User: The target is the general stress protein CsbD from Mycobacteriaceae, and the site lies along its helical surface. The binder is an 82-residue minibinder.

Target sequence: MATDREPPQQSHALDEVHEAERRAARARERAAHVGLSAAKSFERSAKRHDELADTQQDSIRRGMPAPEVNEESSARHREAADEDRHLAQRKRDQSEAGLSPSPEG

Starting binder: MSDEEIQDEIDELIKEIEGLLSTPREHVALAAILLIAPPKPLLEFLRKMAKYLKEEEPSPEESYRVLMRFYNKVKRELAAAQ

Modelled complex:
């Protein structure tokens, strides 16, 4: 590979700009994909919290709750599930919109 | 290593790391890193992170702290470069 570079021209500068644009687009796509994975992880967490709350409520109704289980602990799981759903929706909206950090500098 | 080889390895490591993370905030931190990190520092970090996750089996809190440490380092370096 003696040389693979053409003499300097405007076409080389344009090629560098296009390469930078492709890298930026790829970065945005990667971040969006992982962001959607984060949203799904929040949704799974919400489901687990609701299932725990359901199980805790059932044990309370049957008169057999574990020592840590009461109406308050069940309510805390419901609240955590609601928070997780809120965060999932927010992350999904950000990811689908293709938001990039605002240029603040 | 060619630009294409770098990008391909980054994509493979992201998939591997995503499968090893267990909490939402770890994924959020990873996404933030991917948005701002240049390719070569990113590749180096992802290699170390994948190895760390597999070999040390850190807690989700420890993993999150490592992700945020790298994110903040990149953010500082970008700010210093204007």
């Amino acid at each position: 590979m003696a040389t693979d570079r053409e003499p300097p021209q405007q076409s080389h500068a344009l090629d560098e700009v296009h390469e930078a644009e492709r890298r930026a687009a790829r970065a945005r796509e990667r971040a969006a994909h992982v962001g959607l994975s984060a949203a799904k992880s929040f949704e799974r967490s919400a489901k687990r919290h609701d299932e725990l709350a359901d199980t805790q409520q059932d044990s309370i109704r049957r008169g057999m709750p574990a020592p840590e289980v009461n109406e308050e602990s069940s309510a805390r799981h419901r609240e955590a599930a609601d928070e997780d759903r809120h965060l999932a929706q927010r992350k999904r909206d950000q990811s689908e919109a293709g938001l990039s950090p605002s240029p603040e500098g | 290593m060619s630009d294409e080889e770098i990008q391909d390895e980054i994509d493979e490591l992201i998939k591997e790391i995503e499968g090893l993370l267990s909490t939402p905030r770890e994924h959020v931190a990873l996404a933030a890193i991917l948005l701002i990190a240049p390719p070569k520092p990113l590749l180096e970090f992802l290699r170390k992170m994948a190895k760390y996750l597999k070999e040390e089996e850190p807690s989700p809190e420890e993993s999150y702290r490592v992700l945020m440490r790298f994110y903040n380092k990149v953010k500082r370096e970008l700010a210093a470069a204007q």

How do they meet?

Reply: The binder's first helix lies against target Arg26, Arg30, Val34 and Ser37. Its second covers a largely nonpolar stretch that includes target Ala31, Val34, Ala38 and Phe42. All structures and binding outcomes here are computed, with no experiment behind them. Each variant makes its swaps in the best binder so far, called the template.

User: Binder His27 rests against target Ala38. Is the histidine 27 to lysine variant worse at binding than the start?

Reply: No, it's predicted to be better, and it becomes the template. Lys27 keeps the contact with target Ala38 and hydrogen bonds to target Ser37 and Ser41. Reaching both hydroxyls probably outweighs having a positive charge near target Arg44.

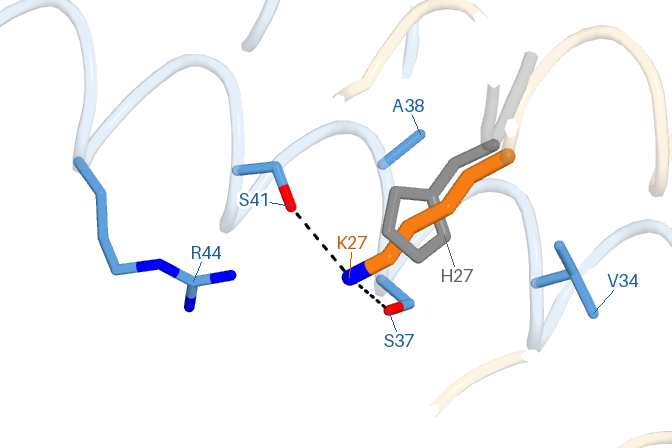
Histidine 27 to lysine, with the old side chain gray, the new one orange, and target residues including Ser37, Ser41 and Arg44 blue. Dashes in these pictures mark polar contacts in a single prediction; some don't hold up in repeat predictions, and the text doesn't count them.

User: Choose one label for lysine 27 to serine, which replaces that link to the two target serines: beneficial, detrimental or neutral.

Reply: Detrimental, by prediction. Ser27 touches only target Ala38, and both hydrogen bonds disappear. Serine is polar but apparently too short to span the gap, so Lys27 stays.

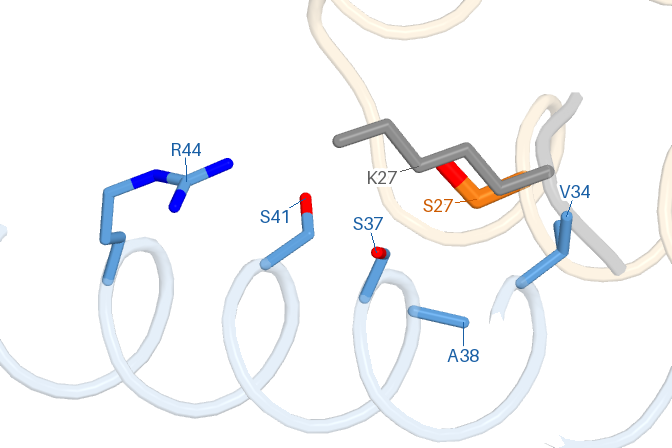
Lysine 27 to serine, beside target Ser37, Ala38 and Ser41.

User: Binder Val28 just grazes target Ala38 and Lys91. For valine 28 to aspartate, which way does binding change, if at all?

Reply: Predicted binding deteriorates sharply. Asp28 forms a salt bridge with target Lys91, but the binder shifts on the target. The charge pair may not repay the cost of placing a carboxylate beside a nonpolar patch.

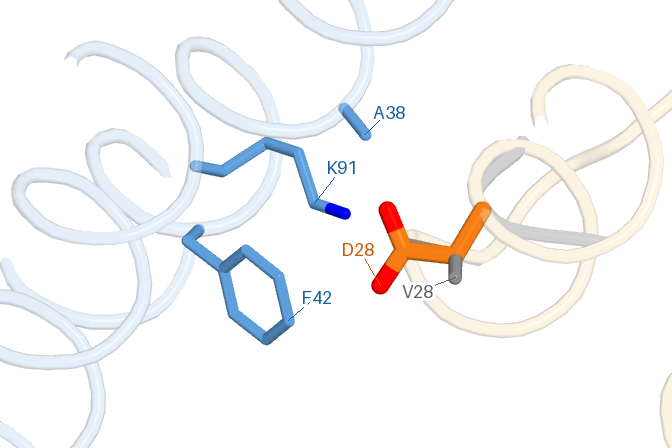
Valine 28 to aspartate, with target Ala38, Phe42 and Lys91.

User: Binder Pro24 sits against target Ala38, Ser41 and Phe42. Frankly, is proline 24 to tyrosine bad news?

Reply: Yes, modelled binding suffers badly. Of those target residues, Tyr24 keeps only Phe42. Its ring is probably too bulky for a spot where the helices come so close.

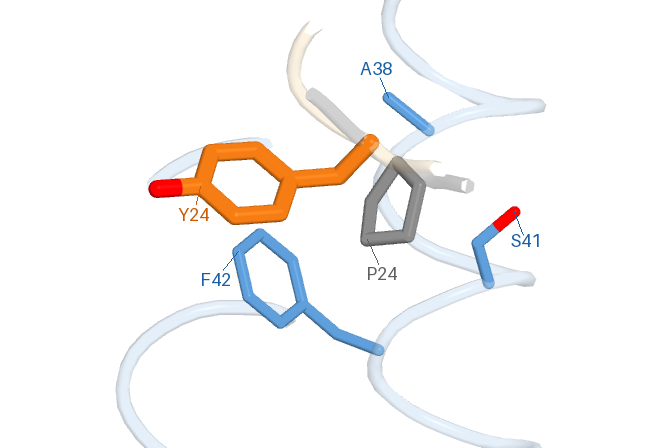
Proline 24 to tyrosine, facing target Ala38, Ser41 and Phe42.

User: Binder Ala31 nestles against target Ala31 and Val34. Suppose someone swaps alanine 31 to leucine. Is that an upgrade?

Reply: No, a large predicted downgrade. The binder cannot be placed reliably, so there are no new contacts to read. A likely explanation is that a methyl group fits here, while leucine holds the helices apart.

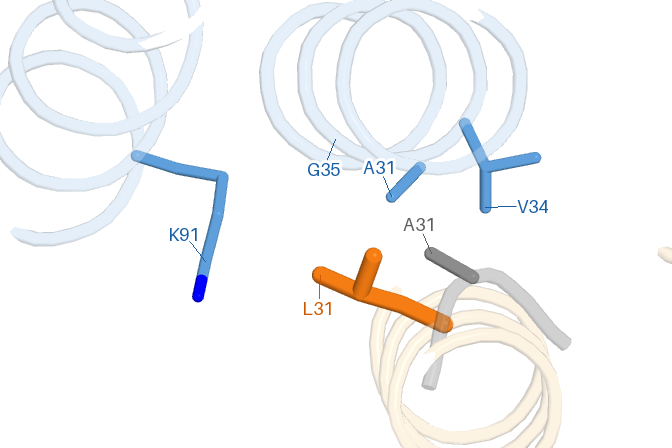
Alanine 31 to leucine, near target Ala31, Val34 and Gly35.

User: The template still has Pro24 on target Ala38, Ser41 and Phe42. In which direction does proline 24 to valine push binding?

Reply: Downward, in the prediction. Val24 touches only target Phe42, and binder Leu34 loses its contact with target Val34. Valine branches right beside the backbone, which may make it awkward here despite its modest size.

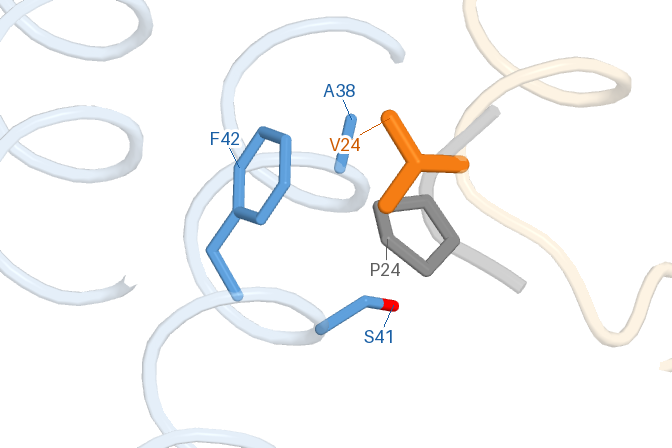
Proline 24 to valine, with target Ala38, Ser41 and Phe42.

User: Back to binder Val28 and its faint contact with target Ala38 and Lys91. Is valine 28 to tyrosine worse than the template?

Reply: Yes, it's predicted to be far worse. Tyr28 leans on target Lys91, while binder Pro24 comes off target Ala38. The large ring may gain its own contact at the expense of the fit nearby.

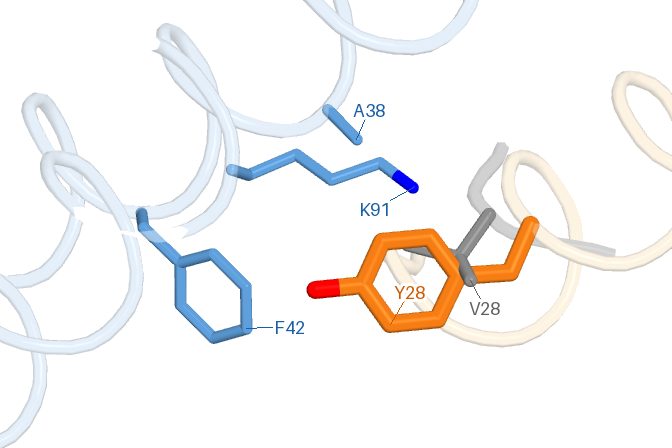
Valine 28 to tyrosine, beside target Ala38, Phe42 and Lys91.

User: Now take proline 24 to alanine together with leucine 34 to isoleucine. Pro24 meets target Ala38, Ser41 and Phe42, and Leu34 meets target Arg30, Ala31 and Val34. Beneficial, detrimental or neutral?

Reply: Beneficial, as modelled, and both swaps join Lys27 in the template. Ala24 rests on target Ser41 and Phe42, while Ile34 covers target Ala27, Arg30 and Ala31. A smaller residue at one end and a reshaped one at the other may seat the helix better, but neither swap can be credited alone.

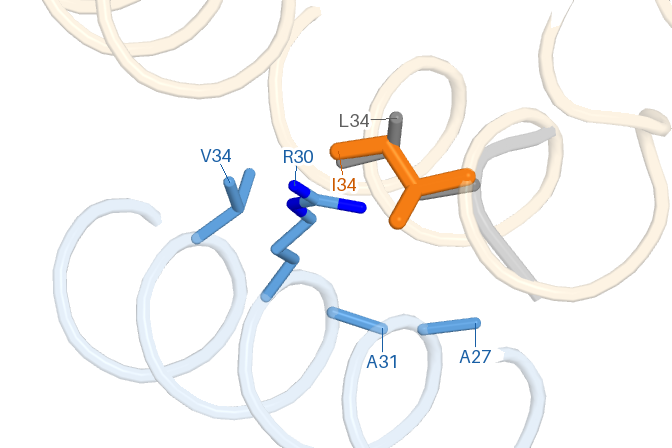
Leucine 34 to isoleucine, among target Ala27, Arg30, Ala31 and Val34.

User: In this template, binder Ala31 still touches target Ala31 and Val34. What is the direction of any change for alanine 31 to leucine here?

Reply: Downward: computed binding weakens. Leu31 touches only target Ala31. Binder Ile34 trades target Ala27 for Val34, and binder Leu35 loses target Arg28. That suggests the extra bulk disturbs the neighboring side chains.

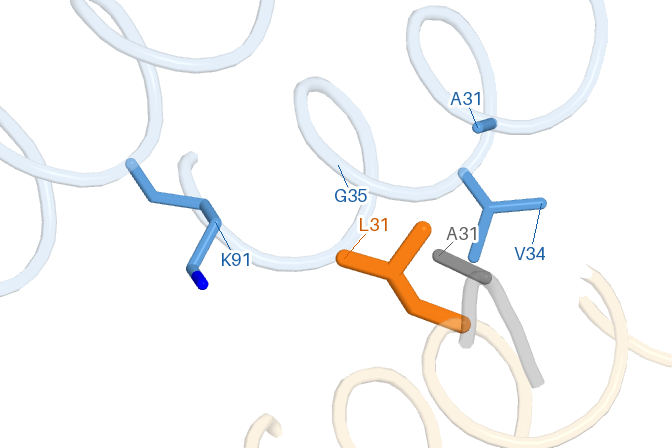
Alanine 31 to leucine, opposite target Ala31, Val34 and Gly35.

User: Binder Asp11 forms a salt bridge with target Arg30, and binder Glu18 hydrogen bonds to target Ser37. Is aspartate 11 to lysine plus glutamate 18 to valine bad news?

Reply: Yes, predicted binding suffers greatly, and no dependable arrangement of the complex emerges. Lysine could repel target Arg30, and valine's side chain cannot hydrogen bond to target Ser37. Either or both could be responsible.

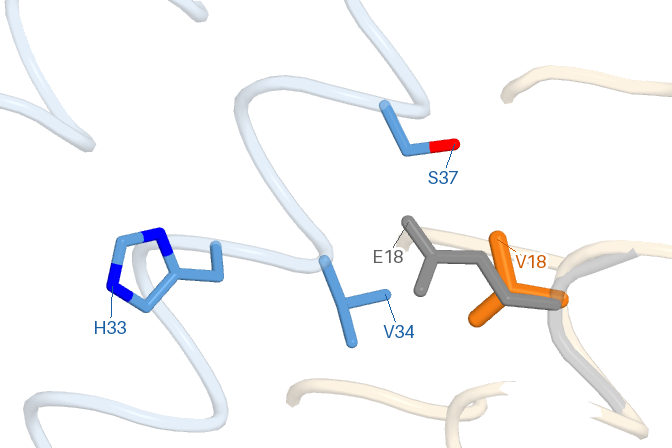
Glutamate 18 to valine, with the variant overlaid on the template's pose near target His33, Val34 and Ser37.

User: Binder Leu30 lies against target Val34. Would leucine 30 to glutamate be an upgrade?

Reply: No, a steep downgrade in the prediction, with the binder's position left uncertain. Leucine probably provides a nonpolar cover for target Val34, whereas glutamate would have to shed water to sit against a side chain that offers it no polar partner.

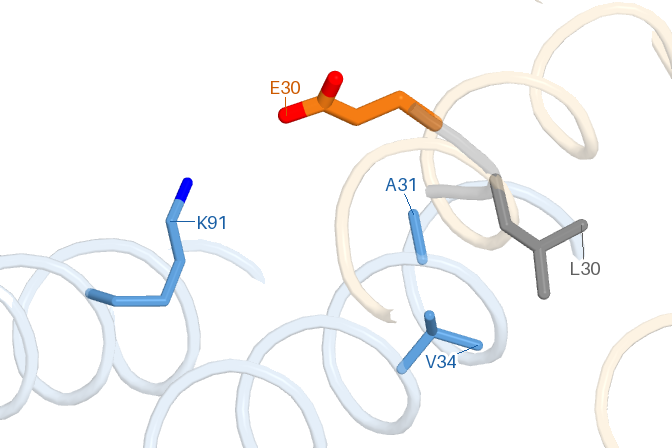
Leucine 30 to glutamate, overlaid on the template's pose beside target Ala31, Val34 and Lys91.

User: Binder Ala24 touches target Ser41 and Phe42, and Lys27 bonds to target Ser37 and Ser41. Which way do alanine 24 to arginine and lysine 27 to tryptophan together push binding?

Reply: Far downward, as computed. The complex is too uncertain to assign contacts. Two large side chains may crowd this end, and tryptophan is unlikely to reproduce lysine's hydrogen bonds, but their effects cannot be separated.

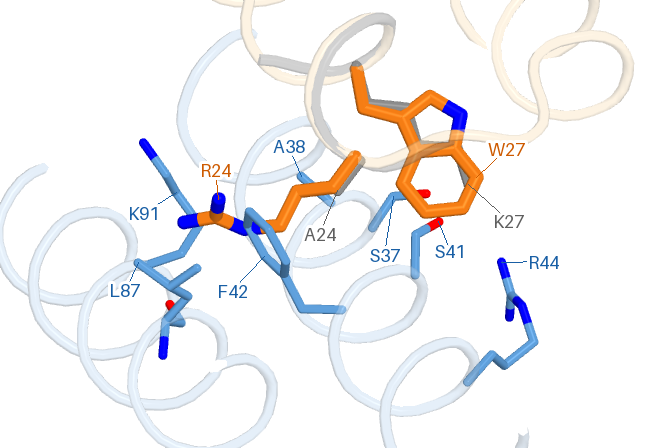
Alanine 24 to arginine and lysine 27 to tryptophan, overlaid on the template's pose near target Ser37, Ser41, Phe42 and Arg44.

User: Binder Asp3 has no lasting contact with the target. Is aspartate 3 to glutamate worse than the template?

Reply: No, they're predicted to be comparable. The longer Glu3 makes a salt bridge with target Arg23, but a charge pair at the rim probably adds little because water competes for both partners. The template keeps Asp3.

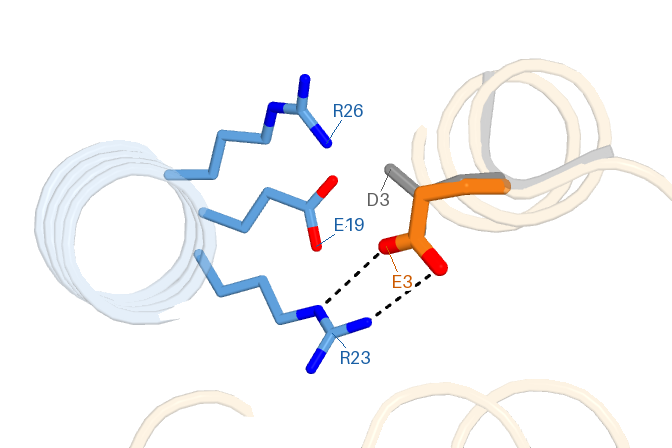
Aspartate 3 to glutamate, with target Glu19, Arg23 and Arg26.

User: Binder Leu35 rests on target Arg28 and Ala31. Which label fits leucine 35 to glutamate: beneficial, detrimental or neutral?

Reply: Neutral, by prediction, so Leu35 stays. Glu35 only brushes target Ala27 and Ala31, and binder Ile34 loses target Ala27. The contacts don't explain why these losses cost so little, though this position may be exposed enough to tolerate a charge.

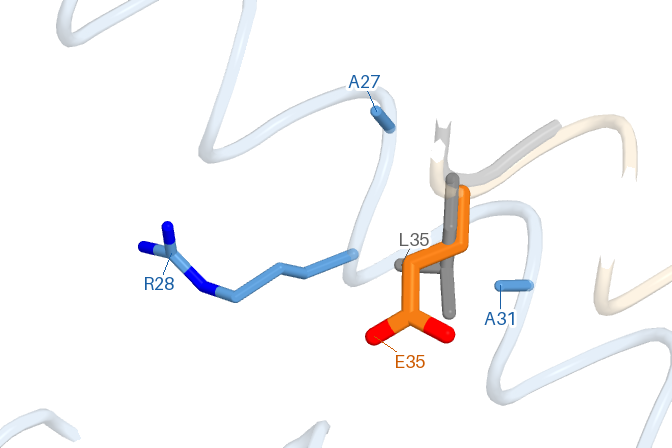
Leucine 35 to glutamate, beside target Ala27, Arg28 and Ala31.

User: With binder Ala24 against target Ser41 and Phe42, give the direction of any change for alanine 24 to glutamine.

Reply: Downward: modelled binding falls a long way. Gln24 touches the same two target residues, so the contacts alone don't account for it. A longer polar side chain may be hard to accommodate in so little room.

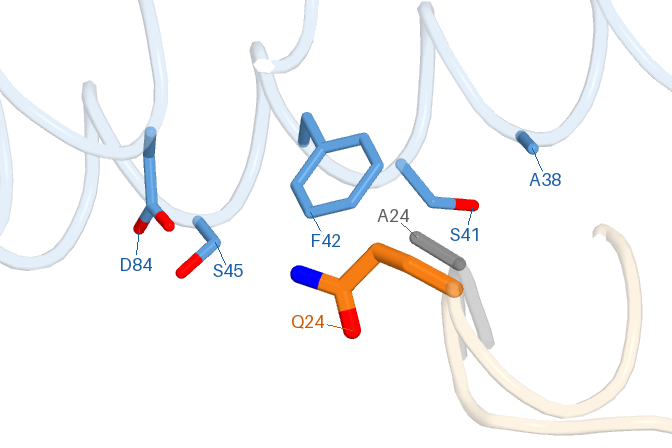
Alanine 24 to glutamine, with target Ala38, Ser41, Phe42, Ser45 and Asp84.

User: At that same contact with target Ser41 and Phe42, is alanine 24 to glycine bad news?

Reply: No, good news: predicted binding rises, and Gly24 enters the template. It only skims target Ala38, Ser41 and Phe42, but binder Val28 now settles against target Lys91. Removing the side chain plausibly lets this part of the binder sit closer.

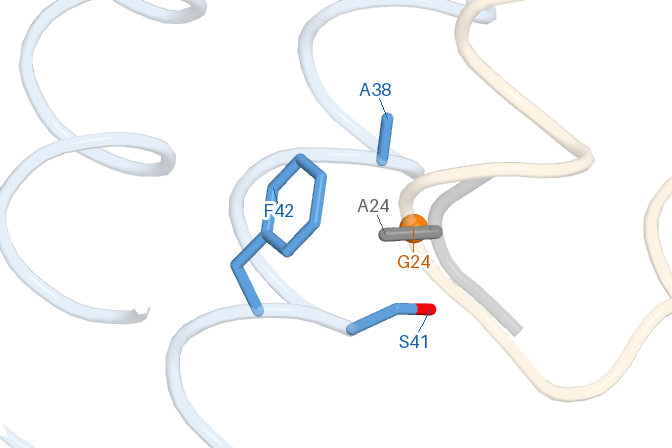
Alanine 24 to glycine, facing target Ala38, Ser41 and Phe42.

User: Suppose someone swaps aspartate 11 to glutamine, at the salt bridge with target Arg30. Is that an upgrade?

Reply: No, more of a wash in the prediction, and Asp11 stays. Gln11 hardly reaches target Arg30, and binder Ile10 loses its contact with that arginine. The salt bridge thus seems dispensable, although a neutral replacement doesn't show whether a positive one is tolerated.

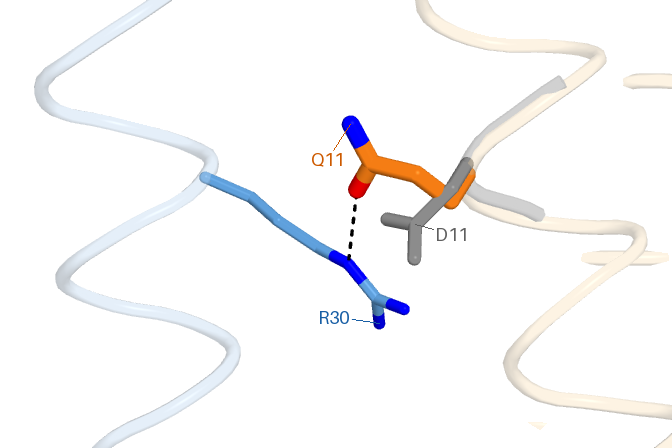
Aspartate 11 to glutamine, beside target Arg30.

User: Binder Gly24 makes only glancing contact with target Ala38, Ser41 and Phe42. In which direction does glycine 24 to threonine push binding?

Reply: Strongly downward, as modelled. Thr24 presses on target Ala38 and Phe42, while binder Val28 loses target Phe42 and Lys91. The branched side chain probably acts as a wedge, consistent with the other bulky residues here. The template keeps Gly24.

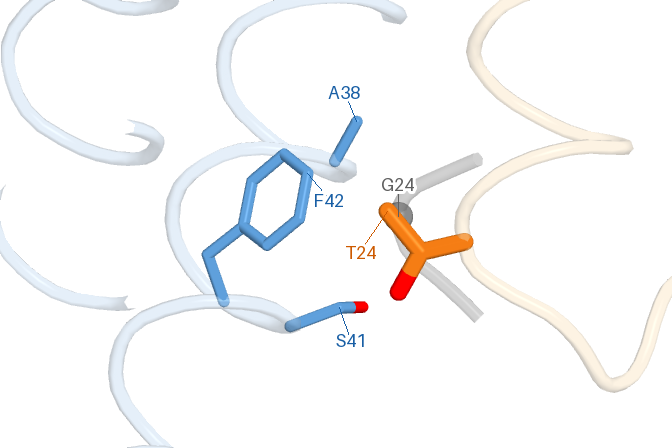
Glycine 24 to threonine, with target Ala38, Ser41 and Phe42.

User: Which design comes out best overall?

Reply: The one combining proline 24 to glycine, histidine 27 to lysine and leucine 34 to isoleucine. It is predicted to bind far better than the start, and its interface is modelled with confidence.

Final binder: MSDEEIQDEIDELIKEIEGLLSTGREKVALAAIILIAPPKPLLEFLRKMAKYLKEEEPSPEESYRVLMRFYNKVKRELAAAQ

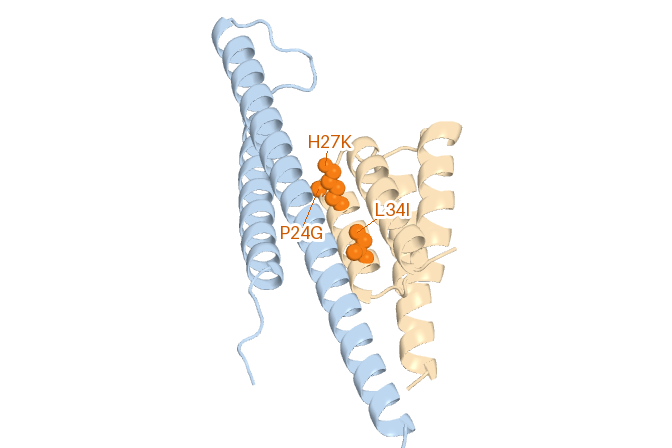
The whole final complex, with the target pale blue, the binder pale orange, and side chains that differ from the start as orange spheres.

User: So what does this target want from a binder?

Reply: The predictions favor a close-fitting, largely nonpolar second helix. Binder Leu30, Ala31 and Ile34 cover the patch around target Ala31 and Val34, with a hydrophobic residue preferred at 30 and a small one at 31. Binder position 24 does best with glycine, and a compact valine at 28 meets target Phe42 and Lys91.

Around that core, they favor polar side chains with reach, most clearly binder Lys27 bonding to target Ser37 and Ser41. On the first helix, Glu18 also bonds to target Ser37, while binder Gln7, Ile10, Asp11 and Ile14 gather around target Arg30. Binder positions 3, 11 and 35 each tolerate a swap without gain.

The predictions disfavor bulk or branching at binder position 24, serine at 27, aspartate or tyrosine at 28, glutamate at 30, leucine at 31, and lysine at 11 combined with valine at 18. Added salt bridges bring no predicted benefit in these variants, so the snug fit of the helices appears to come first.